# Mutating a minibinder against a treble-clef zinc-finger protein

The target is the elongation factor G-binding protein C-terminal treble-clef zinc-finger domain-containing protein from Bdellovibrionales.

Target sequence: MIKSHSNNFQSEHSFSISSEDELVQAFRLRDQKKLVVPGNLKFPMNIRSYFTWKEPSGVYTYLVMKMPNWDLPKGVAFKRTASSGEPTGGLCNWCHAYGSSEEIGLLSVAMSANVSNSYFLCQDLRCIEKIEEAAMLAGKDPEKNITELYYKMSKLFENISNYRPD

Starting minibinder sequence: MERERELEEAIEVLARLLQRRNGSASPALLRYALRRFIFDARNMSPDNRRRLRRYERYLRARMRPEAFEYLLRLARQ

Predicted structure:
């Protein structure tokens, strides 16, 4: 049945960001200090899935998302970790896309001044596009794999929220 | 409200036409692609533009020009 009074084009993860200030406020204070917002954004920004961008230097990549049970969107900064050798094949832990070290690699999230957690992910964080492309090639509904992606992403934010150095 | 119901009905018609021409694709995938195309066309951003082109290419290859033009009109509303 059609969702009563709601647009079926909205996913349960969709959200709007009304201003640059609202976008910045989605991030932790430690991330805000280095945050570089793209200069060509128009507000309000309607996001169907999640929003990512890479800063011009390529060192930091940012992700903003909202789960249905969150009151507000949440953002996180990922720092690219330098690879230590020749590229090897690897699978993204979120979407299972395969690629070289330029495509799939370790991205780290600062938990404190001296502690970071690393995740083996698509360097561009565009996992949902990889899932959608695979679904189109197979002729199958992507929704289950998209749901699993959001679950894994939400666990990252839980780890951040629950982190206690001691 | 009435516009949203009419849009859903149009999407269902288009999805059935797409499935008849592309029998191996699931109906859920076809509805997903149509909804994604409309949303992305109405909410242009740098990320959406790239994904919009991908869905456009997919849909154009699988429907008659007249049906795709109808889809474009839906997306502009």

All structures and binding outcomes described here are computed predictions, not measurements.

Trial 1. The starting design is the first reference, the best design so far against which a mutation is judged. E4Q changes Glu4 in the binder's first helix, which has no consistent contact with the target. The mutant is predicted to bind on par with the reference and is not kept. Gln4 only grazes target Asn7, Asn8 and Phe9, probably too lightly to matter.

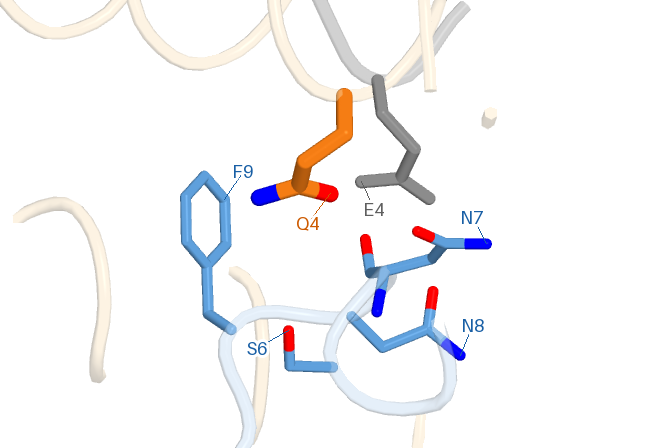
E4Q near target Ser6, Asn7, Asn8 and Phe9, with the old side chain gray, the new one orange and target residues blue. Dashes in these pictures mark polar contacts in a single prediction; the text follows the consensus of the predictions, so the two can differ.

Trial 2. N43Q lengthens Asn43, a binder loop residue that hydrogen-bonds to target Asn46. The mutant is expected to bind far less avidly than the reference. No reliable bound arrangement emerges. Since both side chains end in an amide, the site may depend on the shorter reach of asparagine.

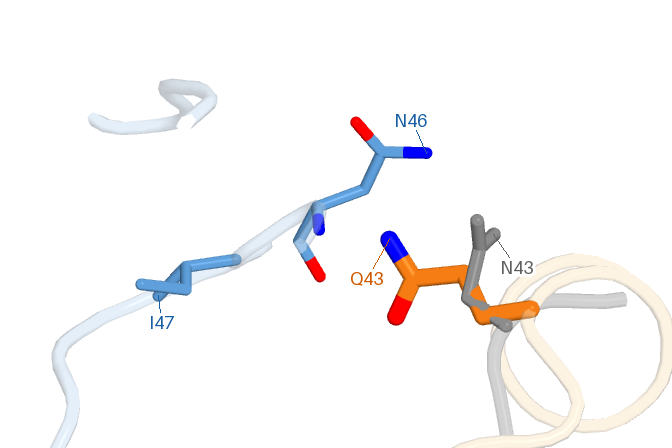
N43Q overlaid on the reference pose, with target Asn46 and Ile47.

Trial 3. Y58F removes the hydroxyl from Tyr58, which rests against target Met136 from the binder's third helix. The variant's affinity is estimated to be close to that of the reference, which stays in place. Phe58 still meets Met136, suggesting that the ring supplies the useful contact.

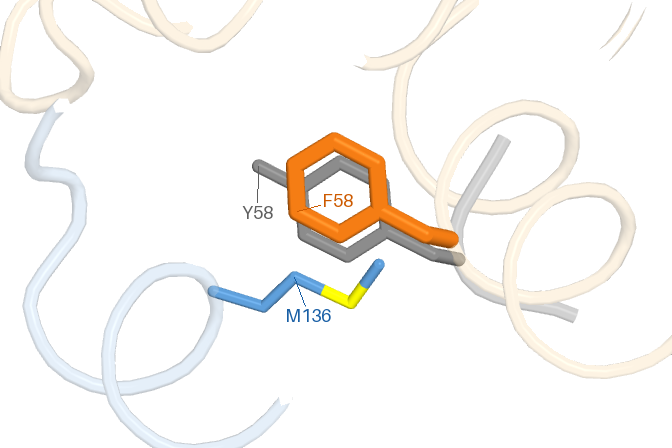
Y58F beside target Met136.

Trial 4. D47F replaces Asp47, in the binder's third helix, which forms a salt bridge with target Arg126. With this mutation, the modelled complex is much weaker. The binder cannot be placed with confidence. Losing the charge pair could be responsible, as could the need to accommodate a bulky ring.

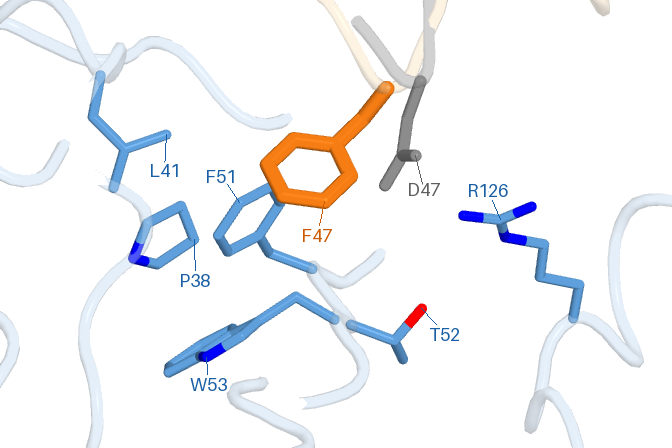
D47F overlaid on the reference pose, with target Pro38, Leu41, Phe51, Thr52, Trp53 and Arg126.

Trial 5. E8Y puts an aromatic residue in the binder's first helix, where Glu8 lies against target Ile2. The prediction is for a far poorer binder than the reference. No dependable pose is found, and the modest original contact does not explain so large an effect.

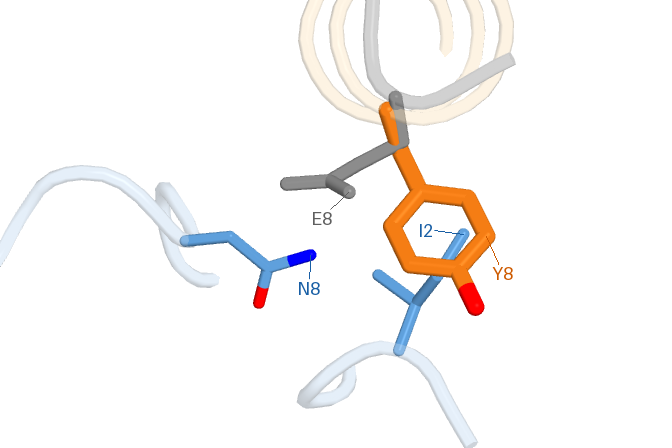
E8Y overlaid on the reference pose, with target Ile2 and Asn8.

Trial 6. Y55R alters Tyr55 in the binder's third helix, which hydrogen-bonds to target Glu132 and leans on target Met136. The mutant is expected to bind much less avidly than the reference. Its placement on the target is uncertain. Arginine could in principle pair with Glu132, but it is probably a poor substitute for a ring against the nonpolar methionine.

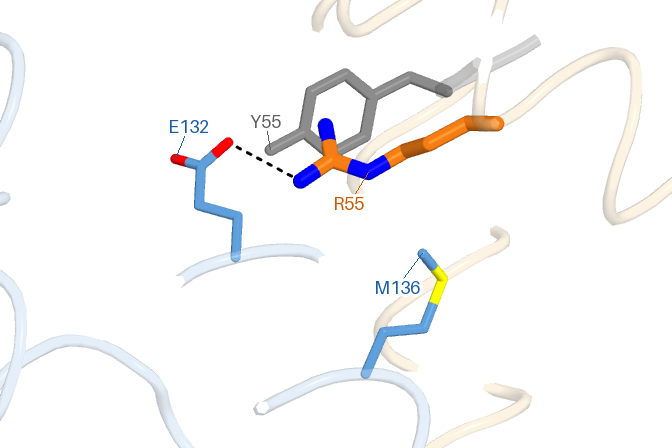
Y55R with target Glu132 and Met136.

Trial 7. R36E reverses the charge of Arg36, in the binder's second helix, which presses against the likewise positive target Arg48. The variant's affinity is estimated to be far higher than that of the reference, and it becomes the new reference. Glu36 keeps the contact with Arg48 and now forms a salt bridge to it, while binder Pro46 gains a contact with target Asn40. Turning repulsion into attraction likely outweighs the cost of placing Glu36 near the negative target Glu132.

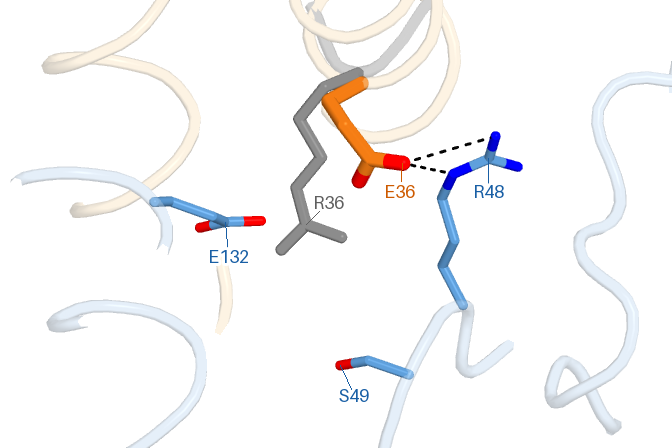
R36E with target Arg48, Ser49 and Glu132.

Trial 8. Y58I swaps the ring of binder Tyr58, lying on target Met136, for a branched aliphatic side chain. When it is introduced, the predicted complex is much weaker. Ile58 still touches Met136, but binder Arg54 leaves that methionine and pairs with target Glu129. Given that phenylalanine is tolerated, position 58 seems to need a ring's shape as well as its hydrophobicity.

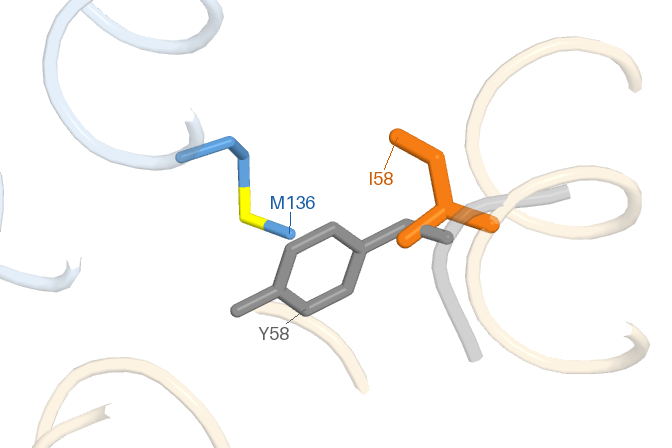
Y58I beside target Met136.

Trial 9. Y55F removes the hydroxyl through which binder Tyr55, seated against target Met136, hydrogen-bonds to target Glu132. This is predicted to give a better binder than the reference, so it is carried forward with R36E. Phe55 rests on both Glu132 and Met136. Binder Arg54 shifts its packing from target Met136 to Glu129, and binder Pro46 leaves target Asn40. Read alongside Y55R, the result suggests that the ring is what matters; the hydroxyl's bond may not repay the cost of removing it from water.

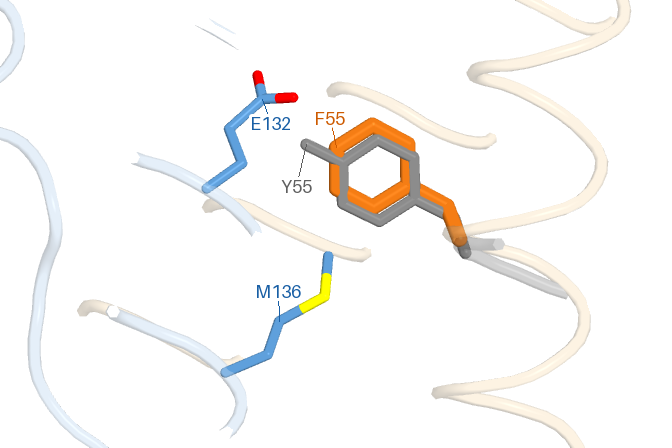
Y55F with target Glu132 and Met136.

Trial 10. Y58F is now tried in a binder carrying R36E and Y55F, with Tyr58 still against target Met136. The mutant is expected to bind about as well as the reference and is not adopted. Phe58 retains the contact, while binder Arg54 returns to Met136 and moves its salt bridge from target Glu132 to Glu129. Again the hydroxyl appears dispensable.

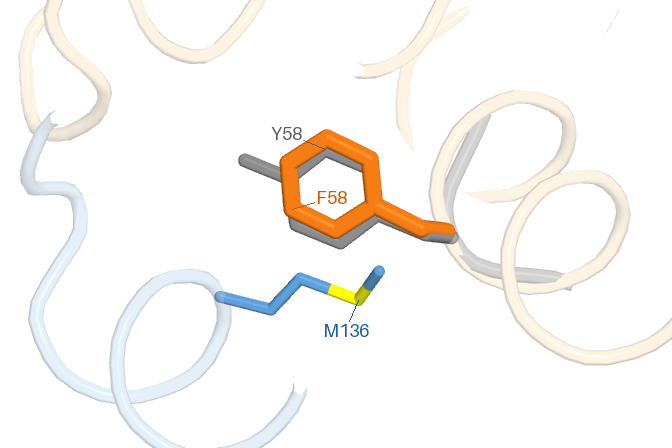
Y58F beside target Met136.

Trial 11. R51D reverses the charge of Arg51 in the binder's third helix, which touches target Glu129 and forms a salt bridge with target Glu132. With this mutation, the computed complex is far weaker. No convincing binding mode remains, plausibly because aspartate gives up the bridge and brings a negative charge close to those glutamates.

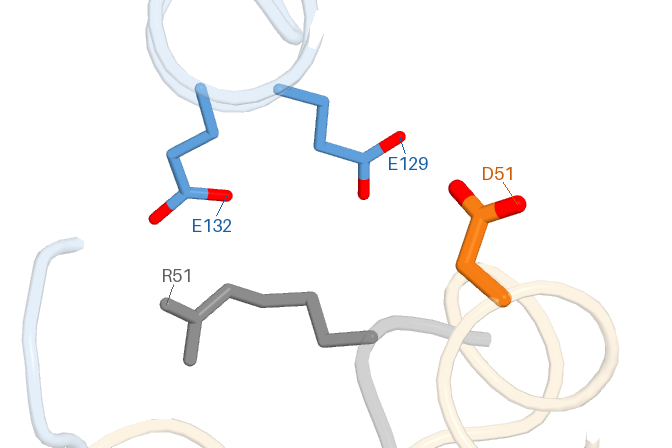
R51D overlaid on the reference pose, with target Glu129 and Glu132.

Trial 12. S26I changes Ser26, a binder loop residue that makes a backbone-to-backbone hydrogen bond with target Gly139 and also bonds to the backbone of target Asp141. The predicted complex is much weaker than that of the reference. The binder finds no well-defined position. Isoleucine has no hydroxyl and may be too bulky where the loops approach so closely.

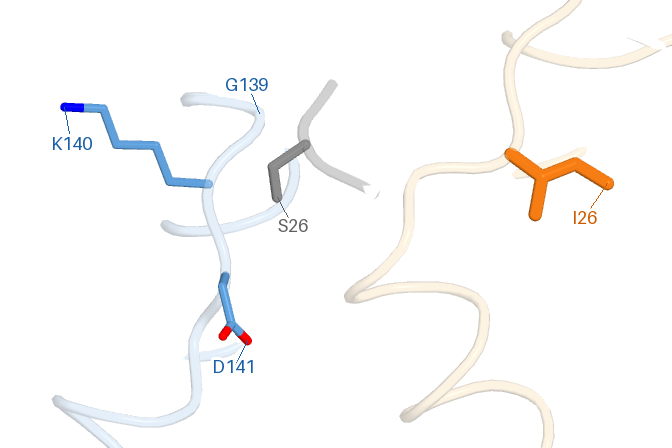
S26I overlaid on the reference pose, with target Gly139, Lys140 and Asp141.

Trial 13. A61P places proline in the binder's third helix at Ala61, which has no persistent target contact. The result is predicted to be a better binder and becomes the reference, retaining R36E and Y55F. Pro61 makes no steady contact either. Elsewhere, binder Asn48 and Arg54 gain hydrogen bonds to the backbones of target Asn46 and Glu129, respectively, and binder Arg51 settles against target Arg48. Proline constrains the backbone and may adjust how the helix sits, although the contacts do not establish this.

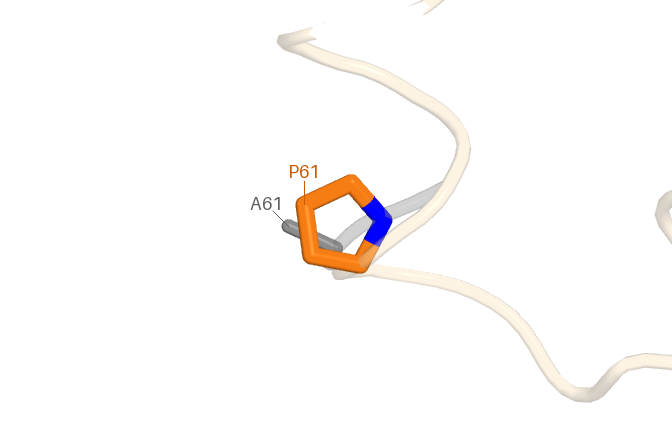
A61P, with no target residue close enough to be drawn.

Trial 14. R51D is applied to the new reference, in which binder Arg51 lies against target Arg48 and has no salt bridge to the target. The mutant is expected to bind far less avidly than the reference. Once more, no trustworthy pose appears. A lost bridge therefore cannot explain both results; the shorter side chain or repulsion from nearby target Glu129 and Glu132 could.

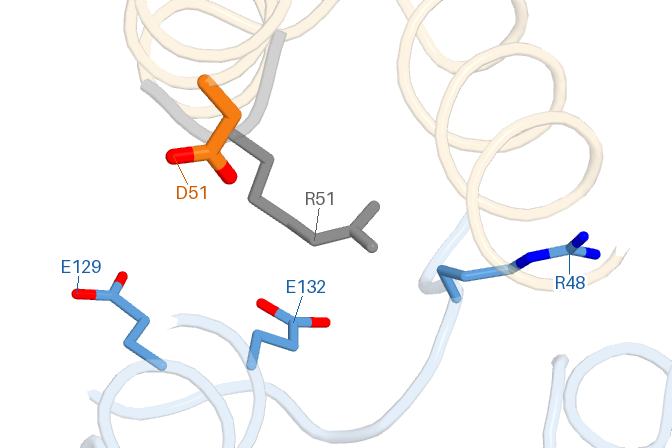
R51D overlaid on the reference pose, with target Arg48, Glu129 and Glu132.

Trial 15. E4Q neutralizes binder Glu4, which now just brushes target Ser4. The variant's affinity is estimated to be lower than that of the reference. Gln4 rests on target Asn8, a contact that does not account for the decline. The same mutation is neutral in the starting design, so its effect seems to depend on the rest of the binder.

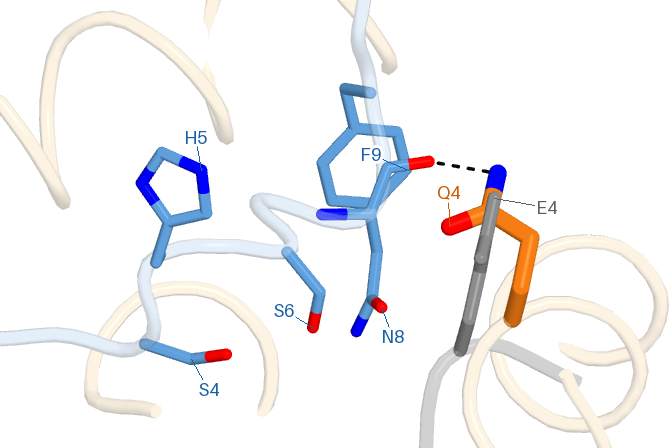
E4Q with target Ser4, His5, Ser6, Asn8 and Phe9.

Trial 16. A67S adds a hydroxyl to Ala67, in the binder's fourth helix, which makes no regular contact with the target. When it is introduced, the modelled complex is weaker. Ser67 also lacks a target partner, so the interface offers no explanation. Serine favors helices less than alanine does and might destabilize the binder's own fold.

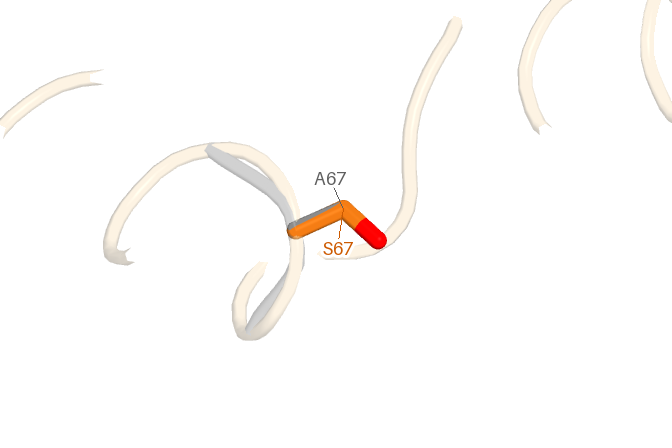
A67S, with no target residue close enough to be drawn.

Trial 17. Y32L replaces Tyr32 in the binder's second helix. This tyrosine nestles among target Phe9, Gln10, Glu132, Pro142 and Ile146, hydrogen-bonding to Gln10 and Glu132. The mutant is predicted to be a far poorer binder than the reference. Leu32 reaches only Pro142. Other contacts shift too: binder Ser26 moves against target Lys140 and Asp141, and binder Arg51 leaves target Arg48. Leucine probably cannot fill the site, and its side chain cannot replace the hydrogen bonds.

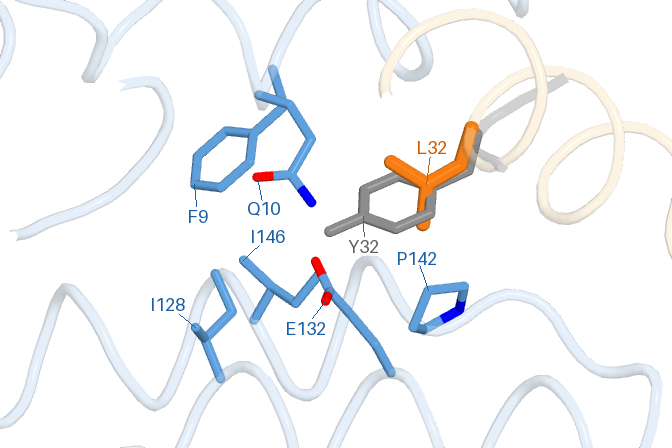
Y32L with target Phe9, Gln10, Ile128, Glu132, Pro142 and Ile146.

The best design overall carries R36E, Y55F and A61P. It is predicted to bind far better than the starting design, and its interface is modelled with confidence.

Final sequence: MERERELEEAIEVLARLLQRRNGSASPALLRYALREFIFDARNMSPDNRRRLRRFERYLRPRMRPEAFEYLLRLARQ

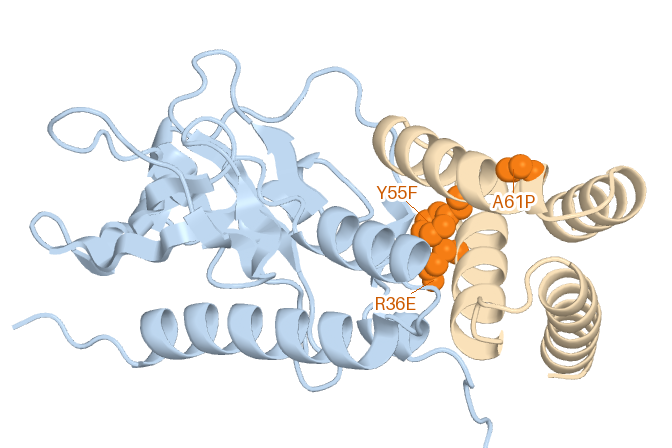
The final complex, with the target pale blue, the binder pale orange and the side chains introduced by R36E, Y55F and A61P as orange spheres.

The predictions favor a binder whose second and third helices present aromatic rings to this target. Binder position 32 prefers tyrosine to leucine, apparently for its broad packing and hydrogen bonds. Against target Met136, phenylalanine does best of the residues tried at binder position 55, while either tyrosine or phenylalanine serves at 58. Binder Leu29 and Phe39 also lie against the target, though no trial tests them.

Around these rings, the predictions favor charges matched to their local partners: glutamate at binder position 36 facing target Arg48, aspartate at 47 facing target Arg126, and arginine at 51 near target Glu129 and Glu132. In the binder's loops they favor short polar residues, serine at 26 and asparagine at 43. Away from the main contacts, they prefer glutamate at 4 and 8, proline at 61 and alanine at 67, for less clear reasons. The changes to avoid, by these predictions, are placing arginine at binder position 36 or aspartate at 51, trading Asp47 for a bulky nonpolar residue, enlarging the loop residues at 26 or 43, and removing the rings at 32, 55 or 58.